# Shaping a minibinder for a DUF302 domain-containing protein

The target is a DUF302 domain-containing protein from Pseudomonadota, or possibly one domain of it: MRNLLLAAVAATATAVHAADPSPIVTYSKKAKFEDVRDDLRLAIEGKGLVIDYQSYVNRMLERTGRDVGSARKLYVDVQAFVFCSAALSRKTMEADTANAALCPYSIAVYATAAEPDKVHVAYRRPWRPDGSGASKAALKEVEALLDRIAREAIGLRK

The starting design is a helical minibinder of 93 residues: SGQELLARIAELKAQGNPSDAQIYELRRMVLRLYVSFEPQVKARYARTGDERDAALYDDLLAKYMAFVTAKAEDIDYDALESLALDMIAFLNQ

The site centres on a helical stretch of the target. Much of it is acidic, with E34, D35, D38, D39 and E45, but among these lie the positive R41 and the hydrophobic L42. Beyond the target's G46, the chain runs into a loop carrying G48, L49 and V50, and its R157 belongs to another loop near the end of the chain.

The binder faces this surface with helix 2, which meets the aspartates, R41 and L42, and with helix 3, which meets E45 and the glycines. Each design is compared with the parent sequence, meaning the best one so far. All structures and outcomes here are computed rather than measured, so read every effect on binding as a prediction.

## L31F

What happens when L31F puts an aromatic ring in the middle of the binder's helix 2? Predicted affinity falls sharply, and the substitution is dropped.

The binder's L31 rests against the target's D38, R41 and L42, and phenylalanine reaches the same residues. The losses appear next door: binder R27 leaves target L42, while target D35 loses its packing with binder R28 and its salt bridge with binder R32. The larger ring probably fits only by disturbing its neighbours.

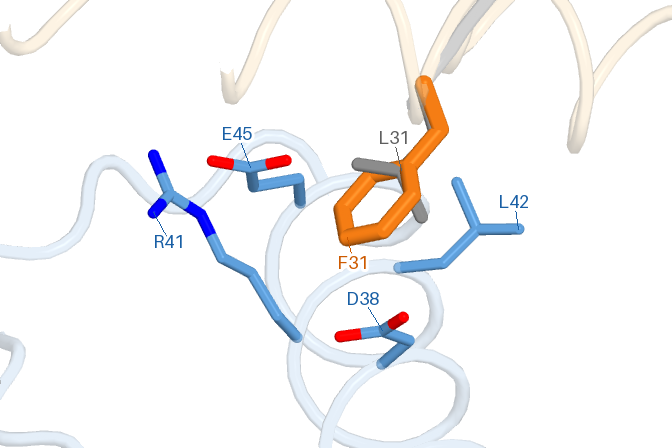
L31F beside target D38, R41, L42 and E45, with the old binder laid onto the new pose, the old side chain in gray, the new one in orange and target residues in blue. In every panel, a dashed line is a polar contact in that particular model; the description keeps to bonds found in a majority of the models.

## R28E

How does a charge reversal on helix 2, R28E, fare? This design is expected to be a far weaker binder, so the parent sequence stands.

The binder's R28 lies against target D35 and forms salt bridges with both D35 and D39. With glutamate there, the binder cannot be placed reliably, leaving no new contacts to interpret. Repulsion is a reasonable inference, since a negative side chain would face negative partners.

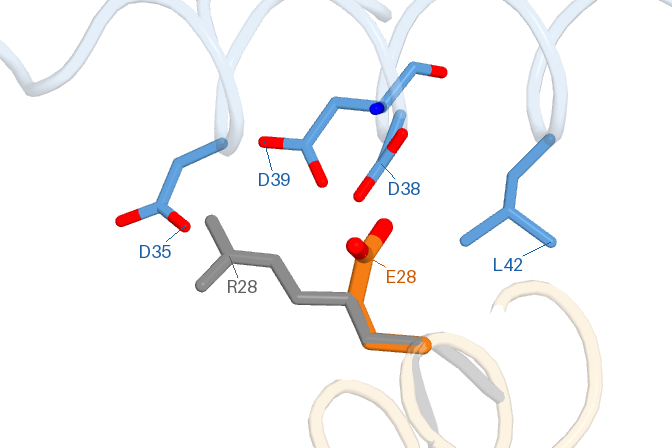
R28E, with the variant laid onto the earlier design's pose, near target D35, D38, D39 and L42.

## R27Y and R28K

Suppose R27Y introduces a ring while R28K exchanges one positive side chain for another? The pair underperforms badly in silico and is not kept.

Tyrosine at binder position 27 still leans on target L42. Lysine at 28 keeps the salt bridge to target D39 but lets go of D35. The pose shifts, and binder R32 loses its bridges to target D35 and D38, along with its packing on D38. Lysine's compact amino group may be less able than arginine's broad guanidinium to span neighbouring carboxylates, although the tyrosine could also be responsible.

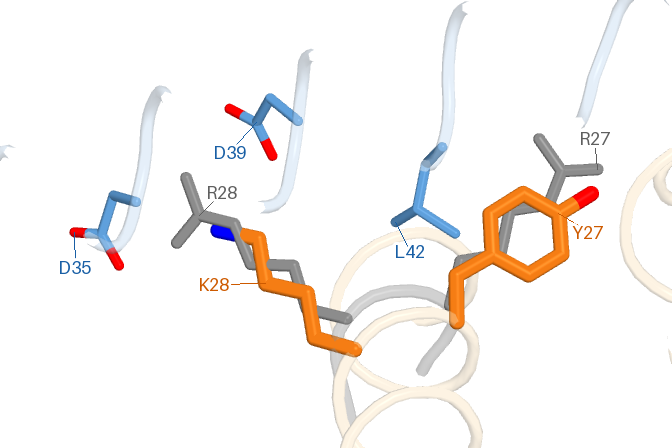
R27Y and R28K with target D35, D39 and L42.

## L31Y

What does L31Y, a ring tipped with a hydroxyl, do on helix 2? It brings a large fall in predicted affinity, and leucine stays.

Where leucine sits against target D38, R41 and L42, the tyrosine design yields no dependable bound arrangement. Taken with phenylalanine, this suggests that the space suits a smaller aliphatic side chain better than a broad, rigid ring.

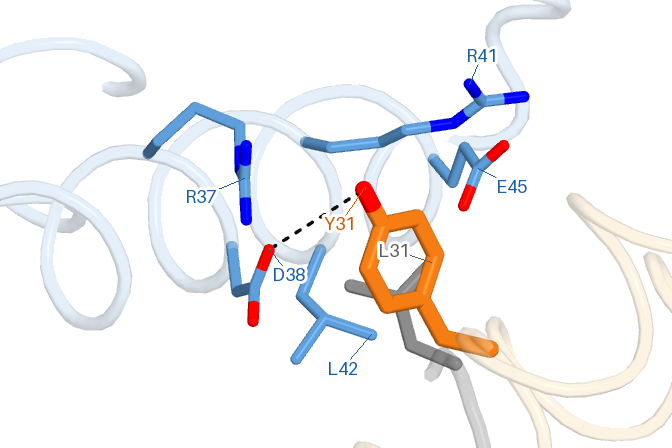
L31Y among target R37, D38, R41, L42 and E45.

## P39E

What follows when P39E replaces a proline in the binder's helix 2? Predicted affinity rises, and this design becomes the parent sequence.

Neither the proline nor the glutamate touches the target consistently, so the contacts do not explain the gain. Proline lacks the backbone amide hydrogen used in helical hydrogen bonding, and replacing it may let the helix settle into a more favourable shape.

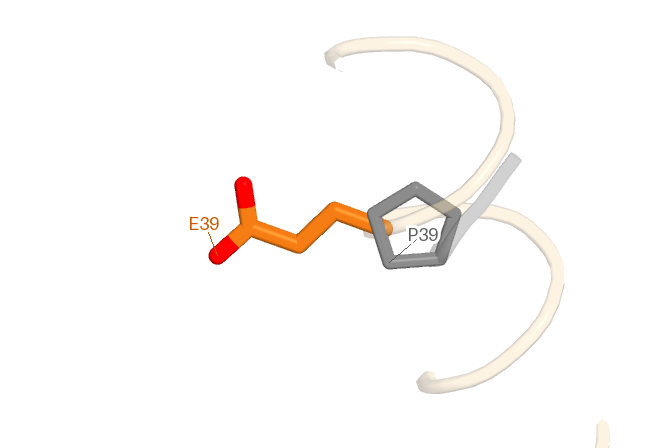
P39E on the binder, with no target residue close enough to be drawn.

## L31I

Does it matter if L31I swaps leucine for its isomer? The design is expected to be a weaker binder and is set aside.

Isoleucine keeps the contact with target L42 but gives up D38 and R41. Elsewhere, binder R32 comes close to the like-charged target R37, and binder E39 gains a hydrogen bond to target Y56. Isoleucine branches nearer the backbone than leucine does, so shape appears to matter here even when size and hydrophobicity are preserved.

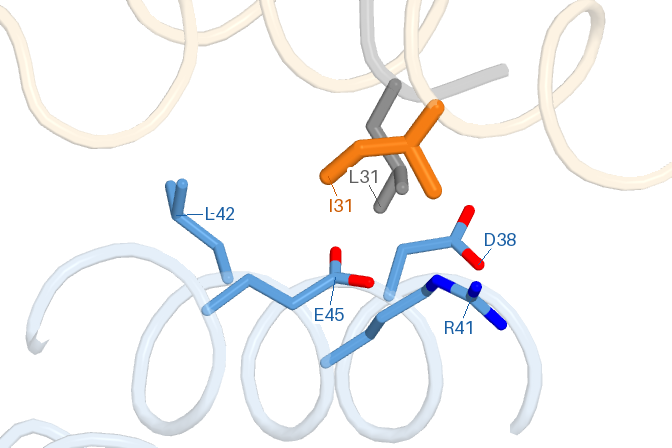
L31I with target D38, R41, L42 and E45.

## R32M and V35L

How does helix 2 respond to a more hydrophobic face, made by R32M and V35L? Predicted affinity drops steeply, and neither substitution goes forward.

Binder R32 forms salt bridges with target D35 and D38, whereas methionine only rests against D38. Leucine at binder position 35 sits against target R41, which valine merely grazes. Binder R28 also rearranges, gaining a bridge to target D38 and contact with L42 while losing its packing on D35. The missing charge at 32 is a plausible cause, but neither substitution is tested alone.

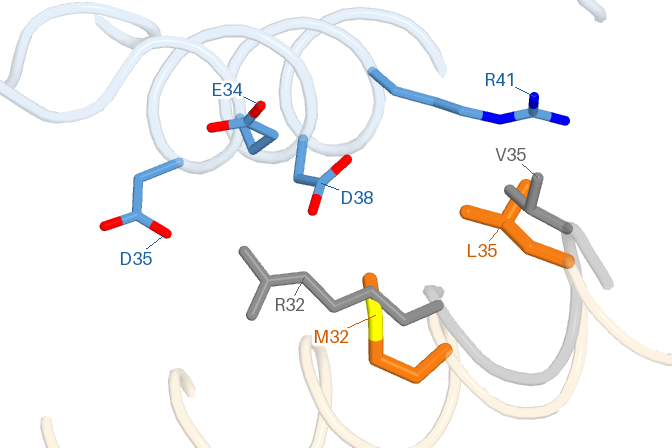
R32M and V35L near target E34, D35, D38 and R41.

## L31R

And if L31R places a positive charge in the middle of helix 2? The design underperforms the parent sequence by a wide margin in silico, so L31 is retained.

No trustworthy pose emerges to compare with leucine's fit against target D38, R41 and L42. Arginine could in principle pair with D38, but it would also bring a long, charged side chain beside R41 and L42. As with the other replacements here, a poorer match in shape seems likely.

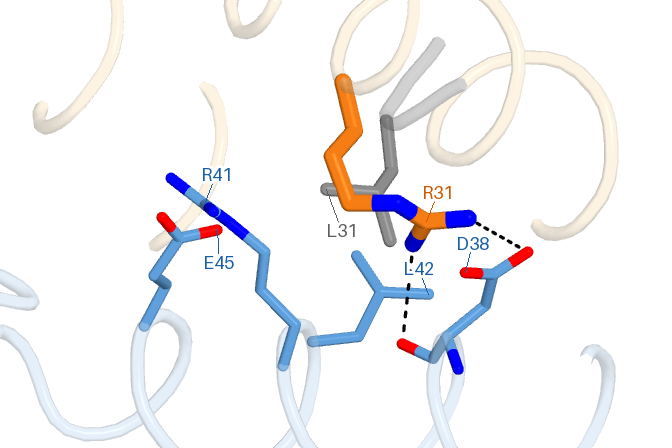
L31R alongside target D38, R41, L42 and E45.

## Y64R and V68H

What comes of making helix 3 more polar with Y64R and V68H? The result is expected to be a much weaker binder, and the parent sequence is unchanged.

Binder Y64 both lies against target E45 and hydrogen bonds to it. Arginine offers a salt bridge to E45 instead, but also approaches the positive target R41. Histidine at binder position 68 keeps valine's contact with E45 and adds target L42. Charge repulsion, loss of the tyrosine ring or partial burial of a polar histidine could each contribute. A new salt bridge evidently does not guarantee a better prediction.

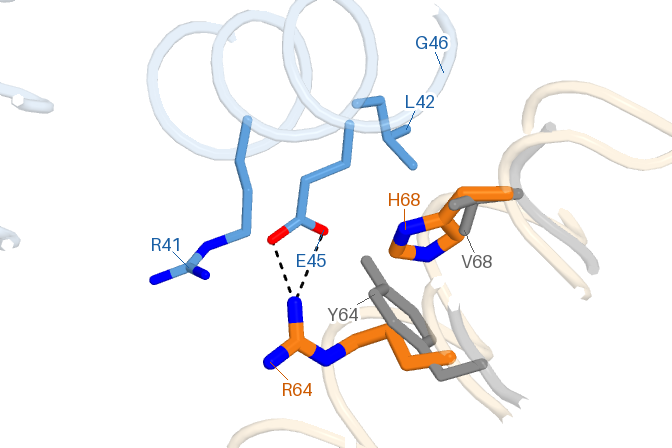
Y64R and V68H with target R41, L42, E45 and G46.

## Y24L

What is the effect of Y24L, which trades a ring for a smaller aliphatic side chain early in helix 2? The design outperforms the parent sequence in silico and replaces it, carrying L24 along with E39.

The binder's tyrosine lies against target D39 and hydrogen bonds to it, while leucine only brushes that residue. The contacts alone therefore do not account for the gain. Leucine favours helices, and it may steady the segment leading to binder R28.

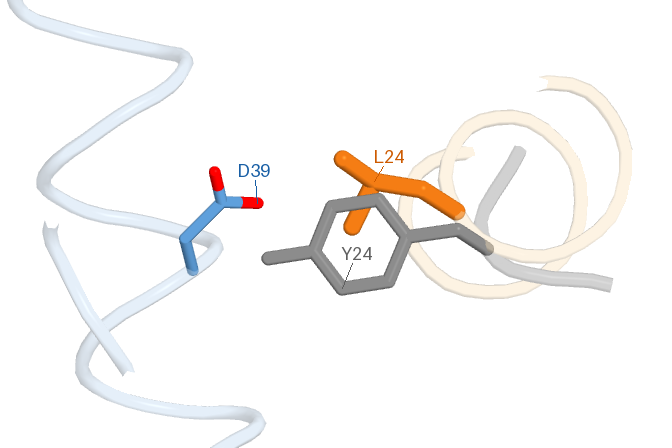
Y24L next to target D39.

## L24F and E38D

What if L24F returns a ring to that position while E38D shortens an acidic side chain further along helix 2? Predicted affinity falls, and both substitutions are discarded.

Phenylalanine loses even leucine's light touch on target D39. In the parent sequence, binder E38 forms a salt bridge with target R41, but aspartate, one methylene shorter, holds no lasting contact. Binder R32 gains some packing against target D38. Insufficient reach at binder position 38 is a sensible explanation, though the phenylalanine may share the blame.

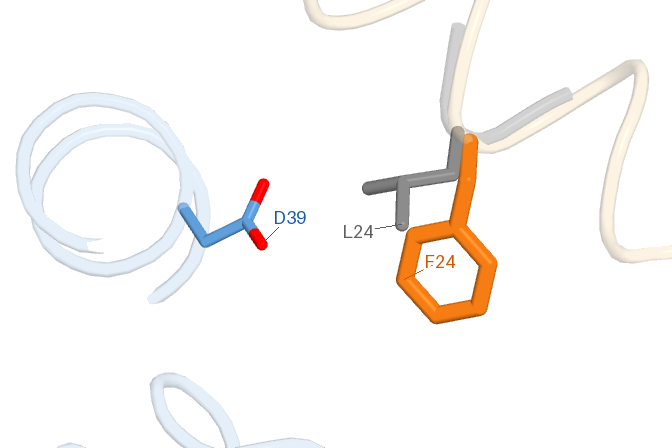
L24F next to target D39.

## R28N

How does a short, neutral amide serve on helix 2, as in R28N? The design is expected to bind far more weakly, so arginine remains.

In place of arginine's salt bridges to target D35 and D39, asparagine only skims target D38, D39 and L42. Binder R32 also loses its bridge to D35, while binder L61 and M65 come to rest on target V50. Together with the glutamate and lysine designs, this suggests that position 28 depends on arginine's combination of charge, reach and hydrogen bonding.

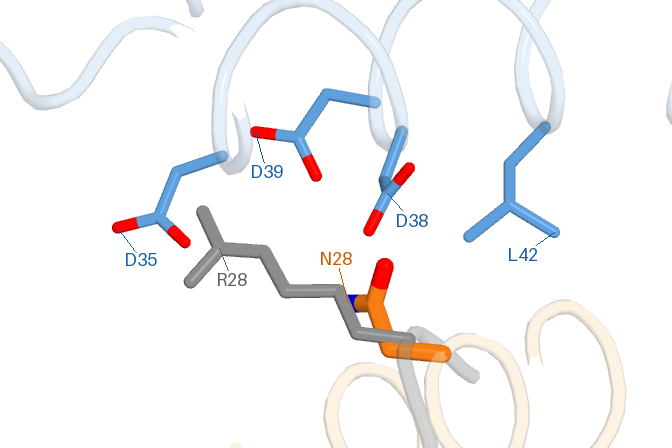
R28N with target D35, D38, D39 and L42.

## L61K and N92S

Where do L61K in helix 3 and N92S in helix 4 take the binder? Predicted affinity rises, and both substitutions join the parent sequence.

Binder L61 has no consistent contact with the target, and lysine just reaches target V50. Position 92 holds no lasting contact as either asparagine or serine. So faint a change at the interface explains little. Lysine may suit a position near solvent better than leucine does, but the credit cannot be assigned to either substitution.

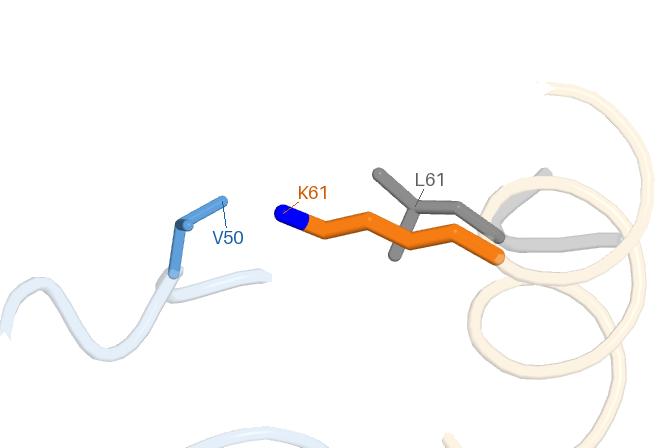
L61K near target V50.

## Q22E

What does an added negative charge from Q22E do near the start of helix 2? Predicted affinity stays about level, and the substitution is not adopted.

Neither glutamine nor glutamate engages the target steadily. The new charge presumably lies too far from the acidic patch to matter much.

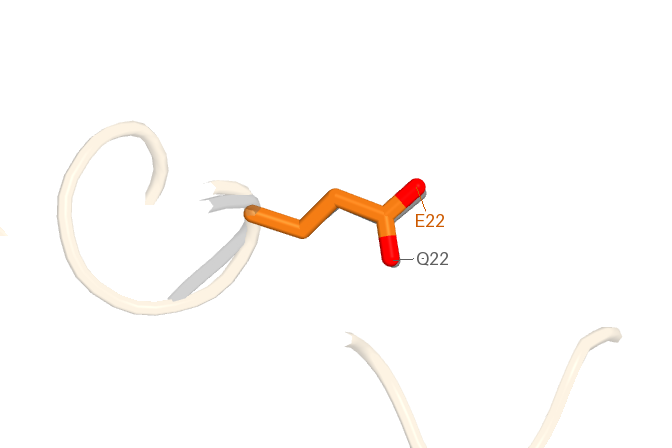
Q22E on the binder, with no target residue near enough to be drawn.

## D20E

Does lengthening an acidic side chain on helix 2 with D20E change anything? The design performs much like the parent sequence in silico, and D20 is kept.

Binder D20 forms a salt bridge with target R157, whereas glutamate finds no stable partner. That bridge may be worth little, perhaps because R157 lies in a loop near the target's end, where mobility and water could weaken a charge pair.

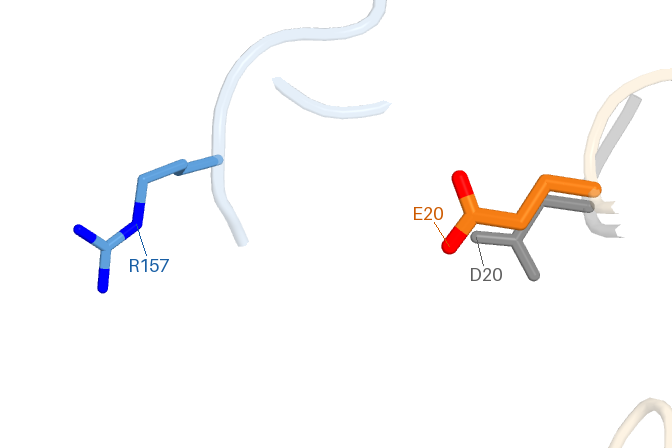
D20E with target R157.

## S1D

What about S1D, at the binder's amino terminus? Expected binding is essentially unchanged, and the parent sequence keeps its serine.

This loop position has no regular contact with the target before or after the substitution, which is consistent with a neutral result.

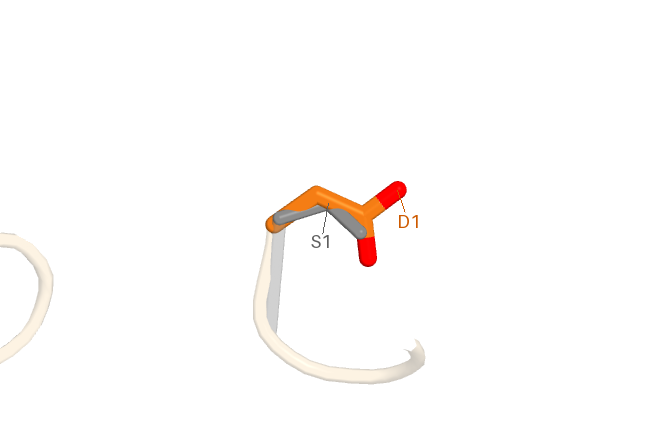
S1D on the binder, with no target residue within drawing range.

## The resulting design and what the target favours

The best design overall carries Y24L, P39E, L61K and N92S: SGQELLARIAELKAQGNPSDAQILELRRMVLRLYVSFEEQVKARYARTGDERDAALYDDLKAKYMAFVTAKAEDIDYDALESLALDMIAFLSQ

It is expected to be a far stronger binder than the starting design, and its interface is modelled with confidence.

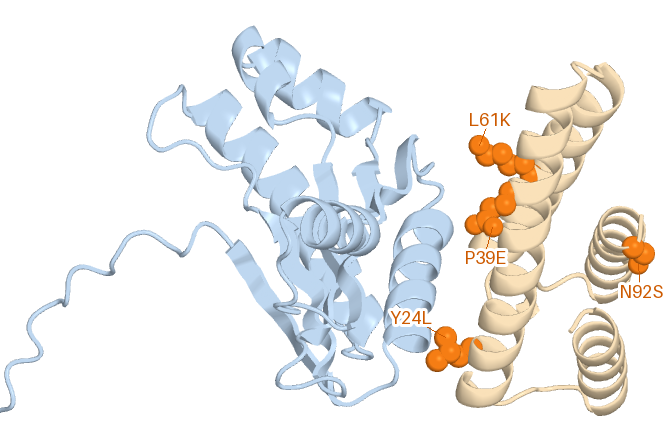
The whole final complex, with the target in pale blue, the binder in pale orange and the side chains that differ from the start as orange spheres.

The predictions favour a helix that presents arginines to the target's aspartates: binder R28 to D35 and D39, and binder R32 to D35 and D38. Between them, binder position 31 does best as leucine, fitted against target D38, R41 and L42. Binder R27 adds packing on L42, and a glutamate at binder position 38 has the length to pair with R41. The bridge from binder D20 to target R157 appears dispensable.

On helix 3, the favoured side chains are uncharged. Binder Y64 hydrogen bonds to target E45 and, with binder M65 and V68, packs around it, while binder T69 and M65 cover target G46 and G48 respectively.

The predictions argue against rings, isoleucine or arginine at binder position 31, and against replacing R28. They also disfavour the pairs R32M with V35L, Y64R with V68H, and L24F with E38D, whose individual effects remain unresolved. The predicted gains come from keeping the central side chains and changing those around them, with leucine at 24, glutamate in place of proline at 39, and K61 together with S92, all of which touch the target lightly at most.